Swapping side chains on a minibinder for CheW

The starting design is a 73-residue minibinder that lays two helices against chemotaxis protein CheW from Campylobacterota.

Target sequence: MENNRDKAVSSSKITEFMTFELGAMKYAIELPKIKEILTYPDNITTLPNTSKWVKGLINSRGEVVPILDIRIKFNTGPAVYDENTSIITVITEDKRMIGIVVDLVDDVQKLDTSMLAQVAEMGSAIPPKYLKGYVRLDNNQMLVIMDIERVVDKEELQD

Starting design: NELEDELEFLIKSAQSNFGFIEEIFSNAYKRYKKSGGDEEEEKKLEKALEEFKEMMETTIEKINELLEKIESQ

Backbone model:
């Protein structure tokens, strides 16, 4: 009896990721989940008495888009709003358009997802349940892959 | 066909986002009630709701525009 599961060890899977920064760490989200990148706007419809990470709503080309500051959600650092501050608008599997606020958007990286390592309680301010893993880049930087579906799940709005 | 795909996406996205946005408003209202009901904060909630309604009217206008383009093909 041969062990076919061992023979099905993964082949390389090259996937494009948008990289961005929260505090001192670099993160990434799969590029196909991203609709657009916006500069943080002056005009957000704010709501009083929301969780602090819920910044409000914008209208983007006929879509009403909630804006969530994930730096506040995860306490990754001060939530400064300057010329680098960006909104990454993601499309979830259930077709929600959600904007997340980040410190800075970097670039697109092609990554071999078979190299993704799983390490609980390592280095990141973001709890492991919101992460898919990490990759150590050639320049010895760590790139943390975010599970955006988990981060913006409706359950995350609960107190 | 491209127009039909765009219309379907817009409708599905608007439907899916509505539940998420409704939860945001519900939570804001619950916290407002817990805080003892400051009248200034109630006015801010009402303004945010009105602005959301105006945004939804814009979404509906976009849907109607797409329907008219499809109908004229």
């Amino acid at each position: 009896m041969e062990n076919n599961r061992d023979k099905a060890v993964s082949s390389s899977k090259i996937t494009e990721f948008m990289t961005f920064e929260l505090g001192a760490m670099k993160y990434a989200i799969e590029l196909p989940k991203i609709k657009e990148i916006l500069t943080y706007p002056d005009n957000i419809t704010t709501l009083p008495n929301t969780s602090k990470w819920v910044k409000g709503l914008i209208n983007s080309r006929g879509e009403v888009v909630p804006i969530l500051d994930i730096r506040i959600k995860f306490n990754t650092g001060p939530a400064v709003y300057d010329e680098n501050t960006s909104i990454i608008t993601v499309i979830t599997e259930d077709k929600r358009m959600i904007g997340i606020v980040v410190d800075l958007v970097d670039d697109v990286q092609k990554l071999d997802t078979s190299m993704l390592a799983q390490v609980a309680e390592m280095g990141s301010a973001i709890p492991p349940k919101y992460l898919k893993g990490y990759v150590r880049l050639d320049n010895n930087q760590m790139l943390v892959i975010m599970d955006i579906e988990r981060v913006v799940d409706k359950e995350e709005l609960q107190d | 066909n491209e127009l039909e795909d765009e219309l379907e996406f817009l409708i599905k996205s608007a439907q899916s986002n509505f539940g998420f946005i409704e939860e945001i408003f519900s939570n804001a209202y619950k916290r407002y009630k817990k805080s003892g009901g400051d009248e200034e904060e109630e006015k801010k909630l009402e303004k945010a709701l009105e602005e959301f309604k105006e945004m939804m009217e814009t979404t509906i206008e976009k849907i109607n525009e797409l329907l008219e383009k499809i109908e004229s093909q």

The binder's first helix runs from target strand residues Ile91 and Lys95, across a greasy surface around Leu57, Val64 and Pro66, to Leu157 near the chain's end. Its second helix follows the target's Thr45 to Asn49 loop and reaches Gly62. All structures and binding changes here are computed, and none is measured in the lab.

Each candidate is built on the running best, initially the starting design, and compared with it. Swaps always name binder residues, and the partners they touch belong to the target.

1. What do Phe25Leu and Glu41Phe do? Phe25 rests against Leu47 and Leu57, while Glu41 hydrogen-bonds to Asn49. Prediction: The pair is predicted to diminish binding. Leu25 keeps Leu47 but loses Leu57, and Phe41 lies against Pro48 and Asn49 without the hydrogen bond. Either the thinner hydrophobic cover or the lost polar link could be responsible.

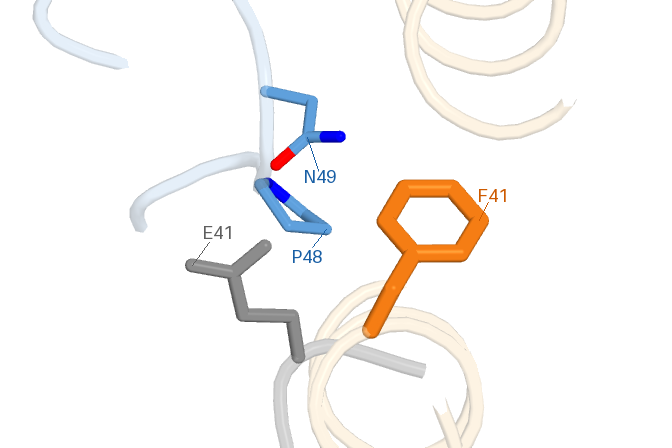
Glu41Phe beside target Pro48 and Asn49, with the old side chain gray, the new one orange and target residues blue. Here and below, any dashes link polar atoms that lie close in one sampled model; only those that persist from model to model count as bonds in the text.

2. How do Leu45Phe and Phe52Tyr fare? Leu45 touches Pro48, and Phe52 covers Leu57 and Val64. Prediction: Both are predicted to be tolerated, with little change, and the running best stays. Phe45 only grazes Pro48, while Tyr52 keeps the same partners, probably because it preserves the flat aromatic ring.

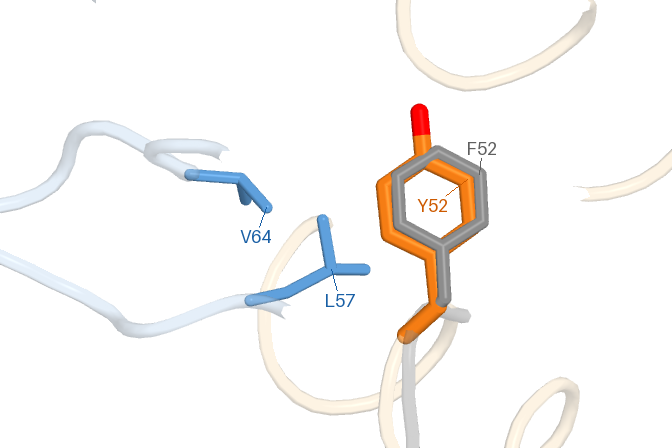
Phe52Tyr beside target Leu57 and Val64.

3. What follows from Leu10Asn, Ser13His, Asn17Phe and Met55Ala? Leu10 touches Glu63, and Ser13 hydrogen-bonds to Glu63 and the Lys95 backbone. Asn17 bonds to the Val64 and Met97 backbones, and Met55 spans Thr45, Leu57 to Asn59, and Val64. Prediction: The set is predicted to be highly damaging. The binder cannot be placed reliably. Rings may crowd the close backbone contacts, while alanine may leave a hollow.

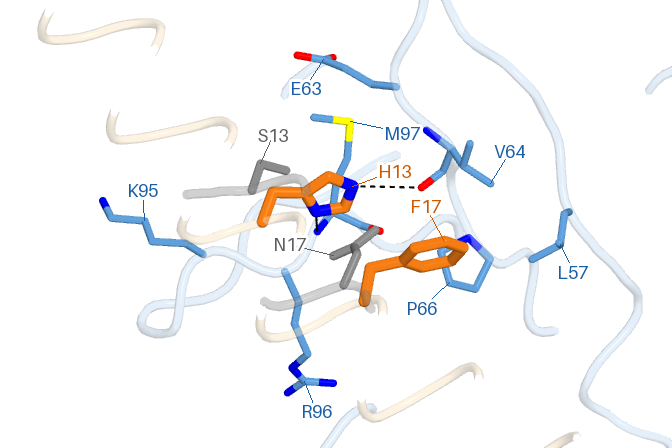
Asn17Phe and Ser13His near target Glu63, Val64, Lys95 and Met97.

4. What about Ala28Ile, Glu51Leu, Phe52Trp and Lys62Met? Ala28 skims the loop from Leu47 to Thr50, Glu51 hydrogen-bonds to Thr45, Phe52 covers Leu57 and Val64, and Lys62 brushes Arg61. Prediction: Binding is predicted to diminish sharply. No dependable arrangement emerges. Extra bulk at binder positions 28 and 52 could push the helices off the target, though the lost hydrogen bond may also matter.

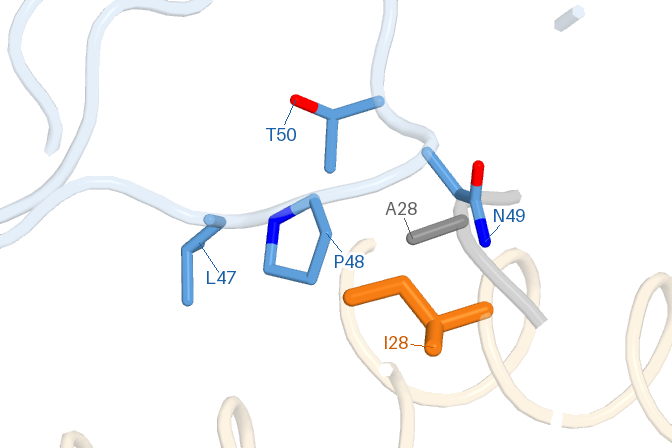
Ala28Ile beside target Leu47, Pro48, Asn49 and Thr50.

5. How does the design respond to Lys12Phe, Asn17Ser, Ile21Val and Glu51His? Lys12 grazes Lys95, and Asn17 bonds to the Val64 and Met97 backbones. Ile21 nestles against Leu57, Val64 and Pro66, and Glu51 bonds to Thr45. Prediction: These swaps are predicted to be severely damaging. The binder's position becomes uncertain. Valine may underfill the central greasy patch, but its effect cannot be separated from the others.

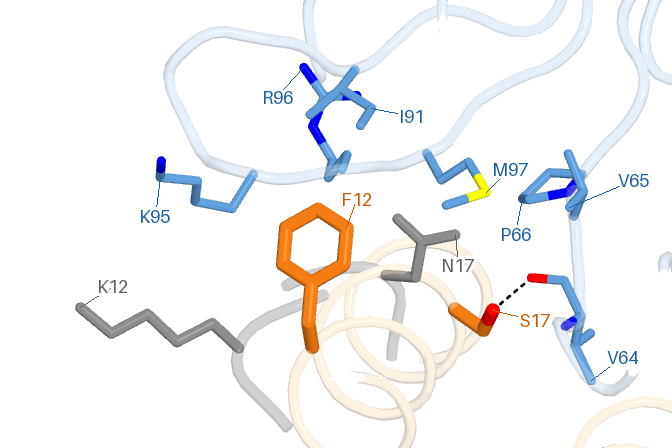
Asn17Ser and Lys12Phe near target Val64, Lys95, Arg96 and Met97.

6. What comes of Ser13Tyr, Asn17Arg, Ala28Asn and Glu41His? Ser13 bonds to Glu63 and the Lys95 backbone, and Asn17 to the Val64 and Met97 backbones. Ala28 lies lightly against the loop at Asn49, to which Glu41 bonds. Prediction: The combination is predicted to diminish binding greatly. The complex is too uncertain to read. Tyrosine and arginine are plausibly too large where the helix hugs the target backbone.

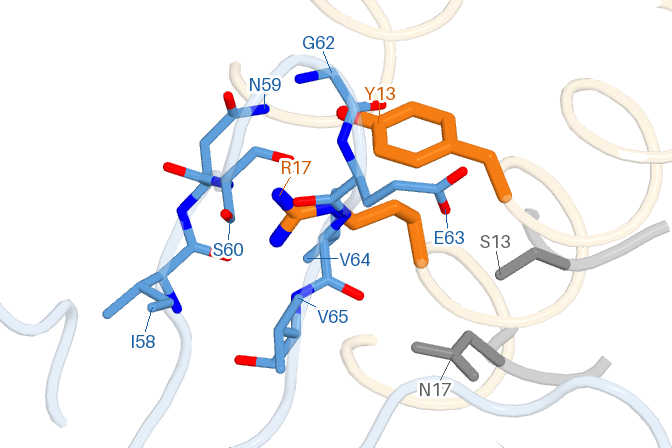
Asn17Arg and Ser13Tyr laid onto the earlier design's pose, near target Gly62, Glu63 and Val64.

7. Where do Arg31Ser, Ala48Ile and Thr59His lead? Arg31 hydrogen-bonds to Ser51 and the Thr50 backbone and forms a salt bridge with Asp159. Ala48 touches Leu47, and Thr59 bonds to the Gly62 backbone. Prediction: The trio is predicted to be very damaging. No trustworthy placement results. Serine lacks arginine's reach and charge, and the two larger side chains may crowd the second helix's contacts.

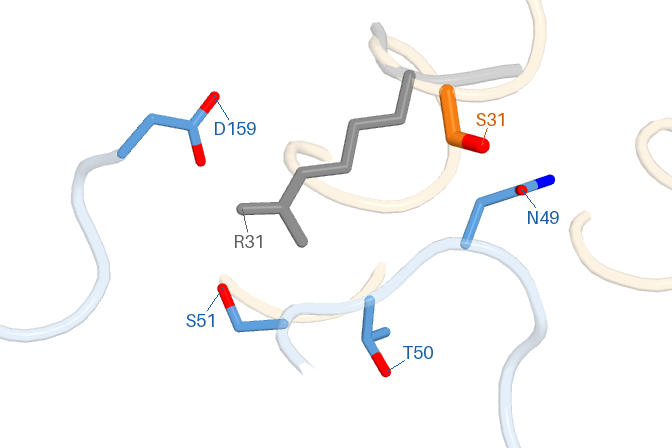
Arg31Ser laid onto the earlier design's pose, near target Thr50, Ser51 and Asp159.

8. What happens with Phe25Val and Arg31Leu? Phe25 covers Leu47 and Leu57, and Arg31 links Thr50, Ser51 and Asp159. Prediction: This candidate is predicted to diminish binding steeply. How it sits is unresolved. Valine offers less hydrophobic surface, and leucine's side chain can form neither hydrogen bonds nor salt bridges, so neighboring anchors probably weaken together.

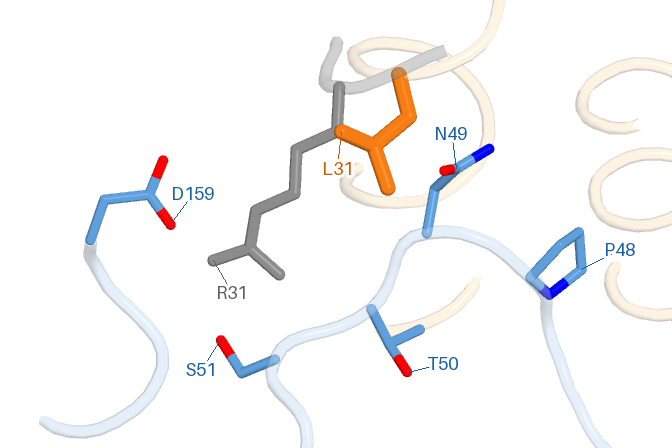
Arg31Leu laid onto the earlier design's pose, near target Asn49, Thr50, Ser51 and Asp159.

9. How do Phe9Ile, Ser13Gly, Phe20Arg and Leu45Thr play out? Phe9 touches Ile91, Ser13 bonds to Glu63 and the Lys95 backbone, and Leu45 meets Pro48. Phe20 fills a pocket lined by Pro66, Leu68, Arg96, Ile98, Lys154 and Leu157. Prediction: Together they are predicted to be highly damaging. The binder finds no clear seat. Arginine probably suits a greasy pocket with positive neighbors poorly, and glycine may loosen the helix.

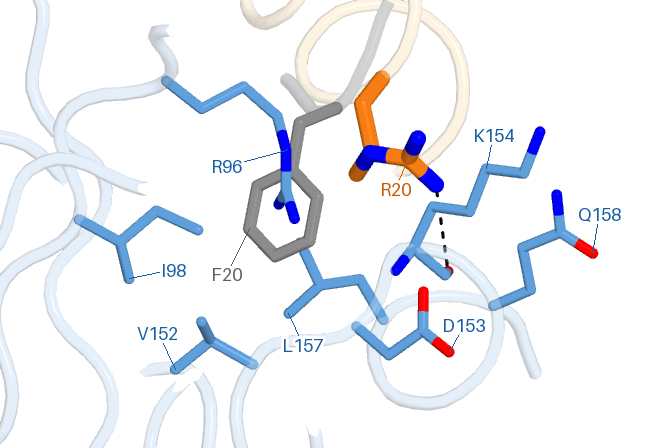
Phe20Arg near target Arg96, Ile98, Lys154 and Leu157.

10. What is the effect of Phe20Met, Ile21His and Met56Ile? Phe20 occupies its pocket, Ile21 contacts Leu57, Val64 and Pro66, and Met56 brushes Val64. Prediction: Binding is predicted to diminish substantially. The modelled placement is unreliable. Losing a rigid ring while putting polar histidine on the greasy patch may undermine the center of the interface.

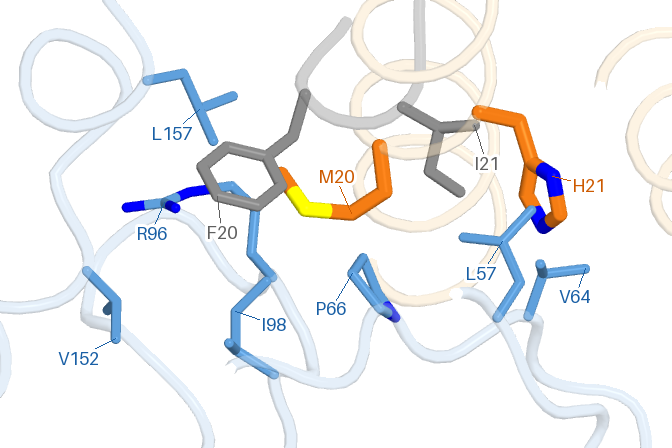
Phe20Met and Ile21His laid onto the earlier design's pose, near target Leu57, Val64, Pro66 and Ile98.

11. What do Leu10Phe and Glu41Gln bring? Leu10 lies against Glu63, and Glu41 bonds to Asn49. Prediction: The pair is predicted to be tolerated, leaving binding about level and the running best in place. Phe10 also reaches Gly62, and Gln41 keeps the hydrogen bond, suggesting that it needs no charge. Elsewhere, binder Thr58 gains a bond to Asn59 while binder Asn27 loses one to the Leu157 backbone.

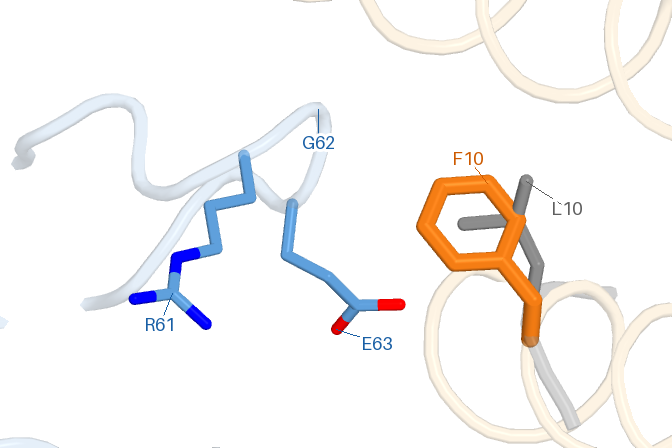
Leu10Phe beside target Arg61, Gly62 and Glu63.

12. How do Leu10His, Glu23Arg, Arg31Asp and Glu51Leu compare? Leu10 touches Glu63, Glu23 touches Lys154 and Leu157, Arg31 links Thr50, Ser51 and Asp159, and Glu51 bonds to Thr45. Prediction: The group is predicted to be severely damaging. His10 has no lasting partner, and Asp31 only leans on Asn49. Arg23 bonds to the Lys154 backbone, and Leu51 trades a hydrogen bond for wider packing. The reversed charges, near target Asp159 and Lys154, may outweigh these additions.

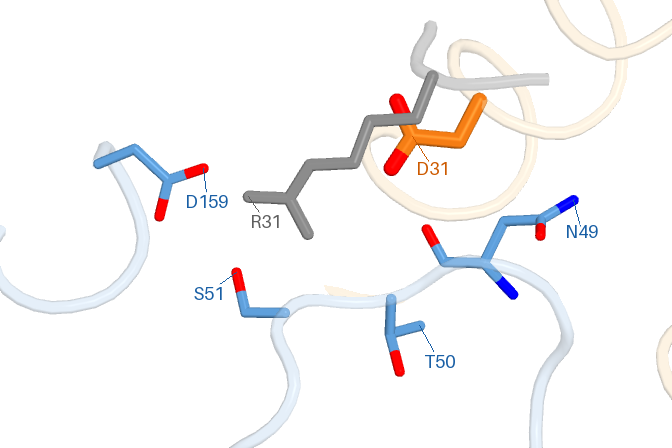
Arg31Asp near target Asn49, Thr50, Ser51 and Asp159.

13. What results from Asn27Ile and Glu41Asp? Asn27 hydrogen-bonds to the Leu157 backbone, and Glu41 to Asn49. Prediction: The pair is predicted to boost binding, and both swaps enter the running best. Ile27 now rests against Leu157, while Asp41 keeps the Asn49 bond and adds contact with Pro48. Hydrophobic contact and a closer fit to the loop may both help, even though binder Arg31 loses its salt bridge in this model.

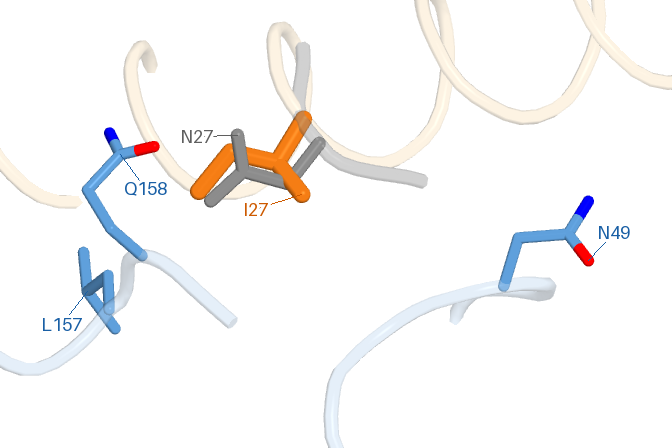
Asn27Ile near target Asn49, Leu157 and Gln158.

14. What about Phe20Ile and Tyr32Leu? Phe20 reaches Leu68 and Ile98 in its pocket, while Tyr32 only skims Asn49. Prediction: These swaps are predicted to be damaging. Ile20 keeps Pro66, Arg96, Lys154 and Leu157 but no longer reaches Leu68 or Ile98. Leu32 remains peripheral, so an underfilled pocket is the likelier cause.

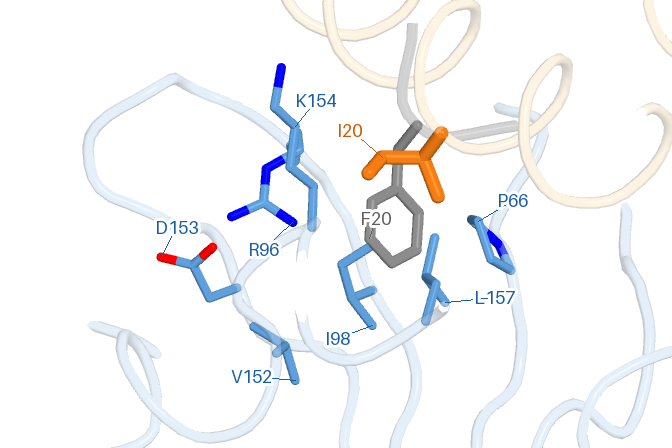
Phe20Ile near target Pro66, Arg96, Ile98 and Leu157.

15. How do Asn17Met, Phe20Asn, Arg31Ile and Phe52Ile fare? Asn17 bonds to the Val64 and Met97 backbones, and Phe20 fills its pocket. Arg31 here bonds to the Asn49 backbone, and Phe52 covers Leu57 and Val64. Prediction: They are predicted to diminish binding drastically. No credible complex forms in the model. Removing aromatic rings and hydrogen-bonding groups together probably leaves too little grip.

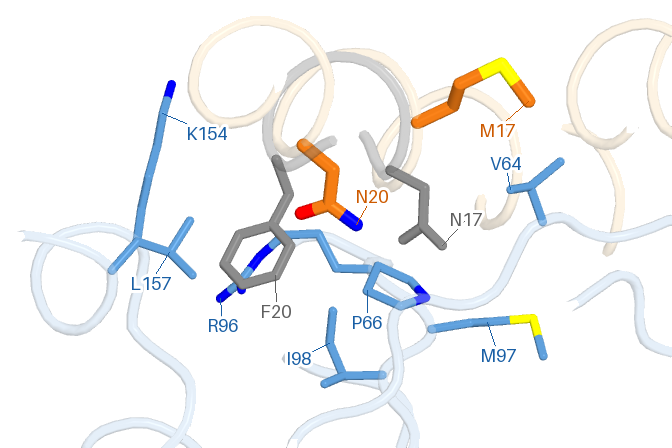
Phe20Asn and Asn17Met laid onto the earlier design's pose, near target Val64, Pro66, Met97 and Ile98.

16. What follows from Phe20Tyr, Lys44Arg and Thr58Asp? Phe20 sits in its pocket, Lys44 touches Pro48, and Thr58 grazes Asn59 and Gly62. Prediction: The trio is predicted to be advantageous and becomes the running best. Tyr20 retains the ring's contacts and adds a hydrogen bond to the Val152 backbone. Asp58 bonds to Asn59, and Arg44 stays against Pro48. Adding polar links without sacrificing packing is a plausible explanation, though no swap is tested alone.

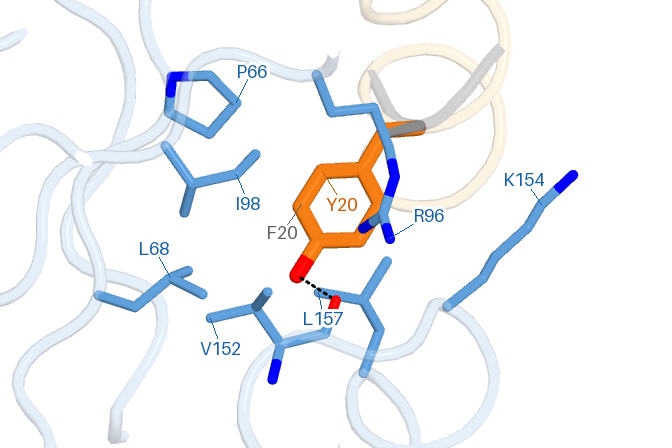
Phe20Tyr among target Pro66, Leu68, Ile98, Val152 and Leu157.

17. What do Ile27Met, Arg31Leu, Tyr32Phe and Leu45Phe do? Ile27 touches Leu157 and Gln158, and Arg31 now bonds to the Asn49 backbone and pairs with Asp159. Tyr32 brushes Asn49, and Leu45 meets Pro48. Prediction: The set is predicted to be highly damaging. Met27 loses Leu157, and Leu31 lies against Asn49 and Thr50 without polar links. Both phenylalanines keep the old contacts, so suspicion falls on binder positions 27 and 31.

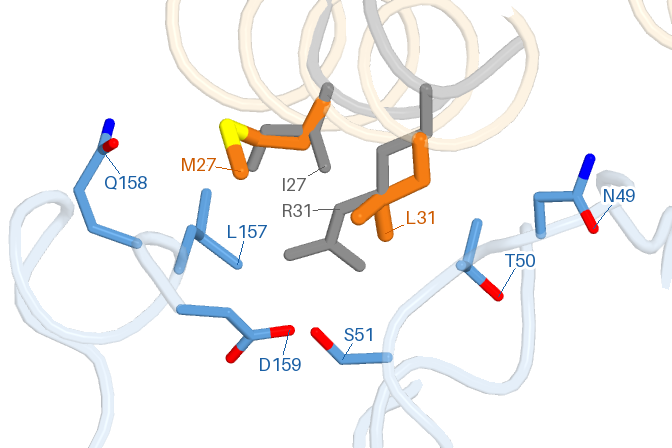
Arg31Leu and Ile27Met near target Asn49, Thr50, Leu157 and Asp159.

18. How does the design respond to Asn17Thr, Phe18Trp, Lys30Glu and Tyr32Trp? Asn17 bonds to the Val64 and Met97 backbones, Phe18 and Lys30 have no regular partner, and Tyr32 skims Asn49. Prediction: This candidate is predicted to boost binding and becomes the running best. Thr17 keeps the Met97 bond, drops the Val64 bond and touches Pro66. Trp18 brushes Val64, Trp32 still skims Asn49, and Glu30 stays clear. Threonine's methyl group may supply packing that serine cannot, but the contacts do not clearly explain the gain.

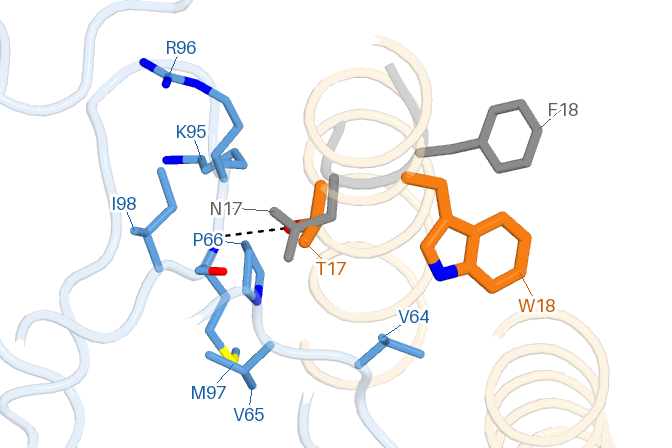
Asn17Thr and Phe18Trp near target Val64, Pro66 and Met97.

The overall best design carries the swaps from candidates 13, 16 and 18. Its interface is modelled with confidence, and it is predicted to bind far better than the start.

Final design: NELEDELEFLIKSAQSTWGYIEEIFSIAYERWKKSGGDEEDEKRLEKALEEFKEMMEDTIEKINELLEKIESQ

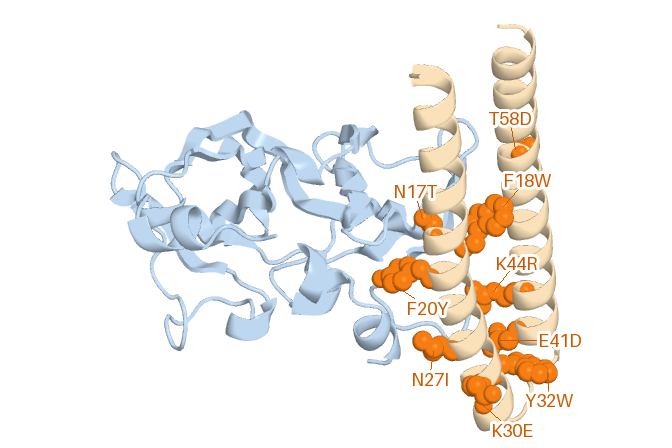
The whole final complex, with the target pale blue, the binder pale orange and side chains that differ from the start as orange spheres.

What does CheW want from a binder? Because the swaps come in groups, preferences at single positions are inferences. The predictions favor a hydrophobic center, with binder Ile21, Phe25, Met55 and Phe or Tyr at 52 covering the target surface around Leu57 and Val64. They favor an aromatic ring at binder position 20, especially tyrosine, which fills the Leu68 and Ile98 pocket and bonds to the Val152 backbone. Binder Ile27 suits target Leu157.

Around that center, the predictions favor compact polar residues: binder Ser13 and Thr17 against the Lys95 and Met97 backbones, Thr59 at Gly62, Asp58 at Asn59, and Asp41 by Pro48 and Asn49. They also favor keeping binder Glu51 at Thr45 and Arg31 between the Asn49 loop and the target's tail, since every candidate replacing either is predicted to be much worse. They argue against bulky side chains at binder positions 13 and 17, losing the ring at 20, 25 or 52, and placing polar residues on the greasy center.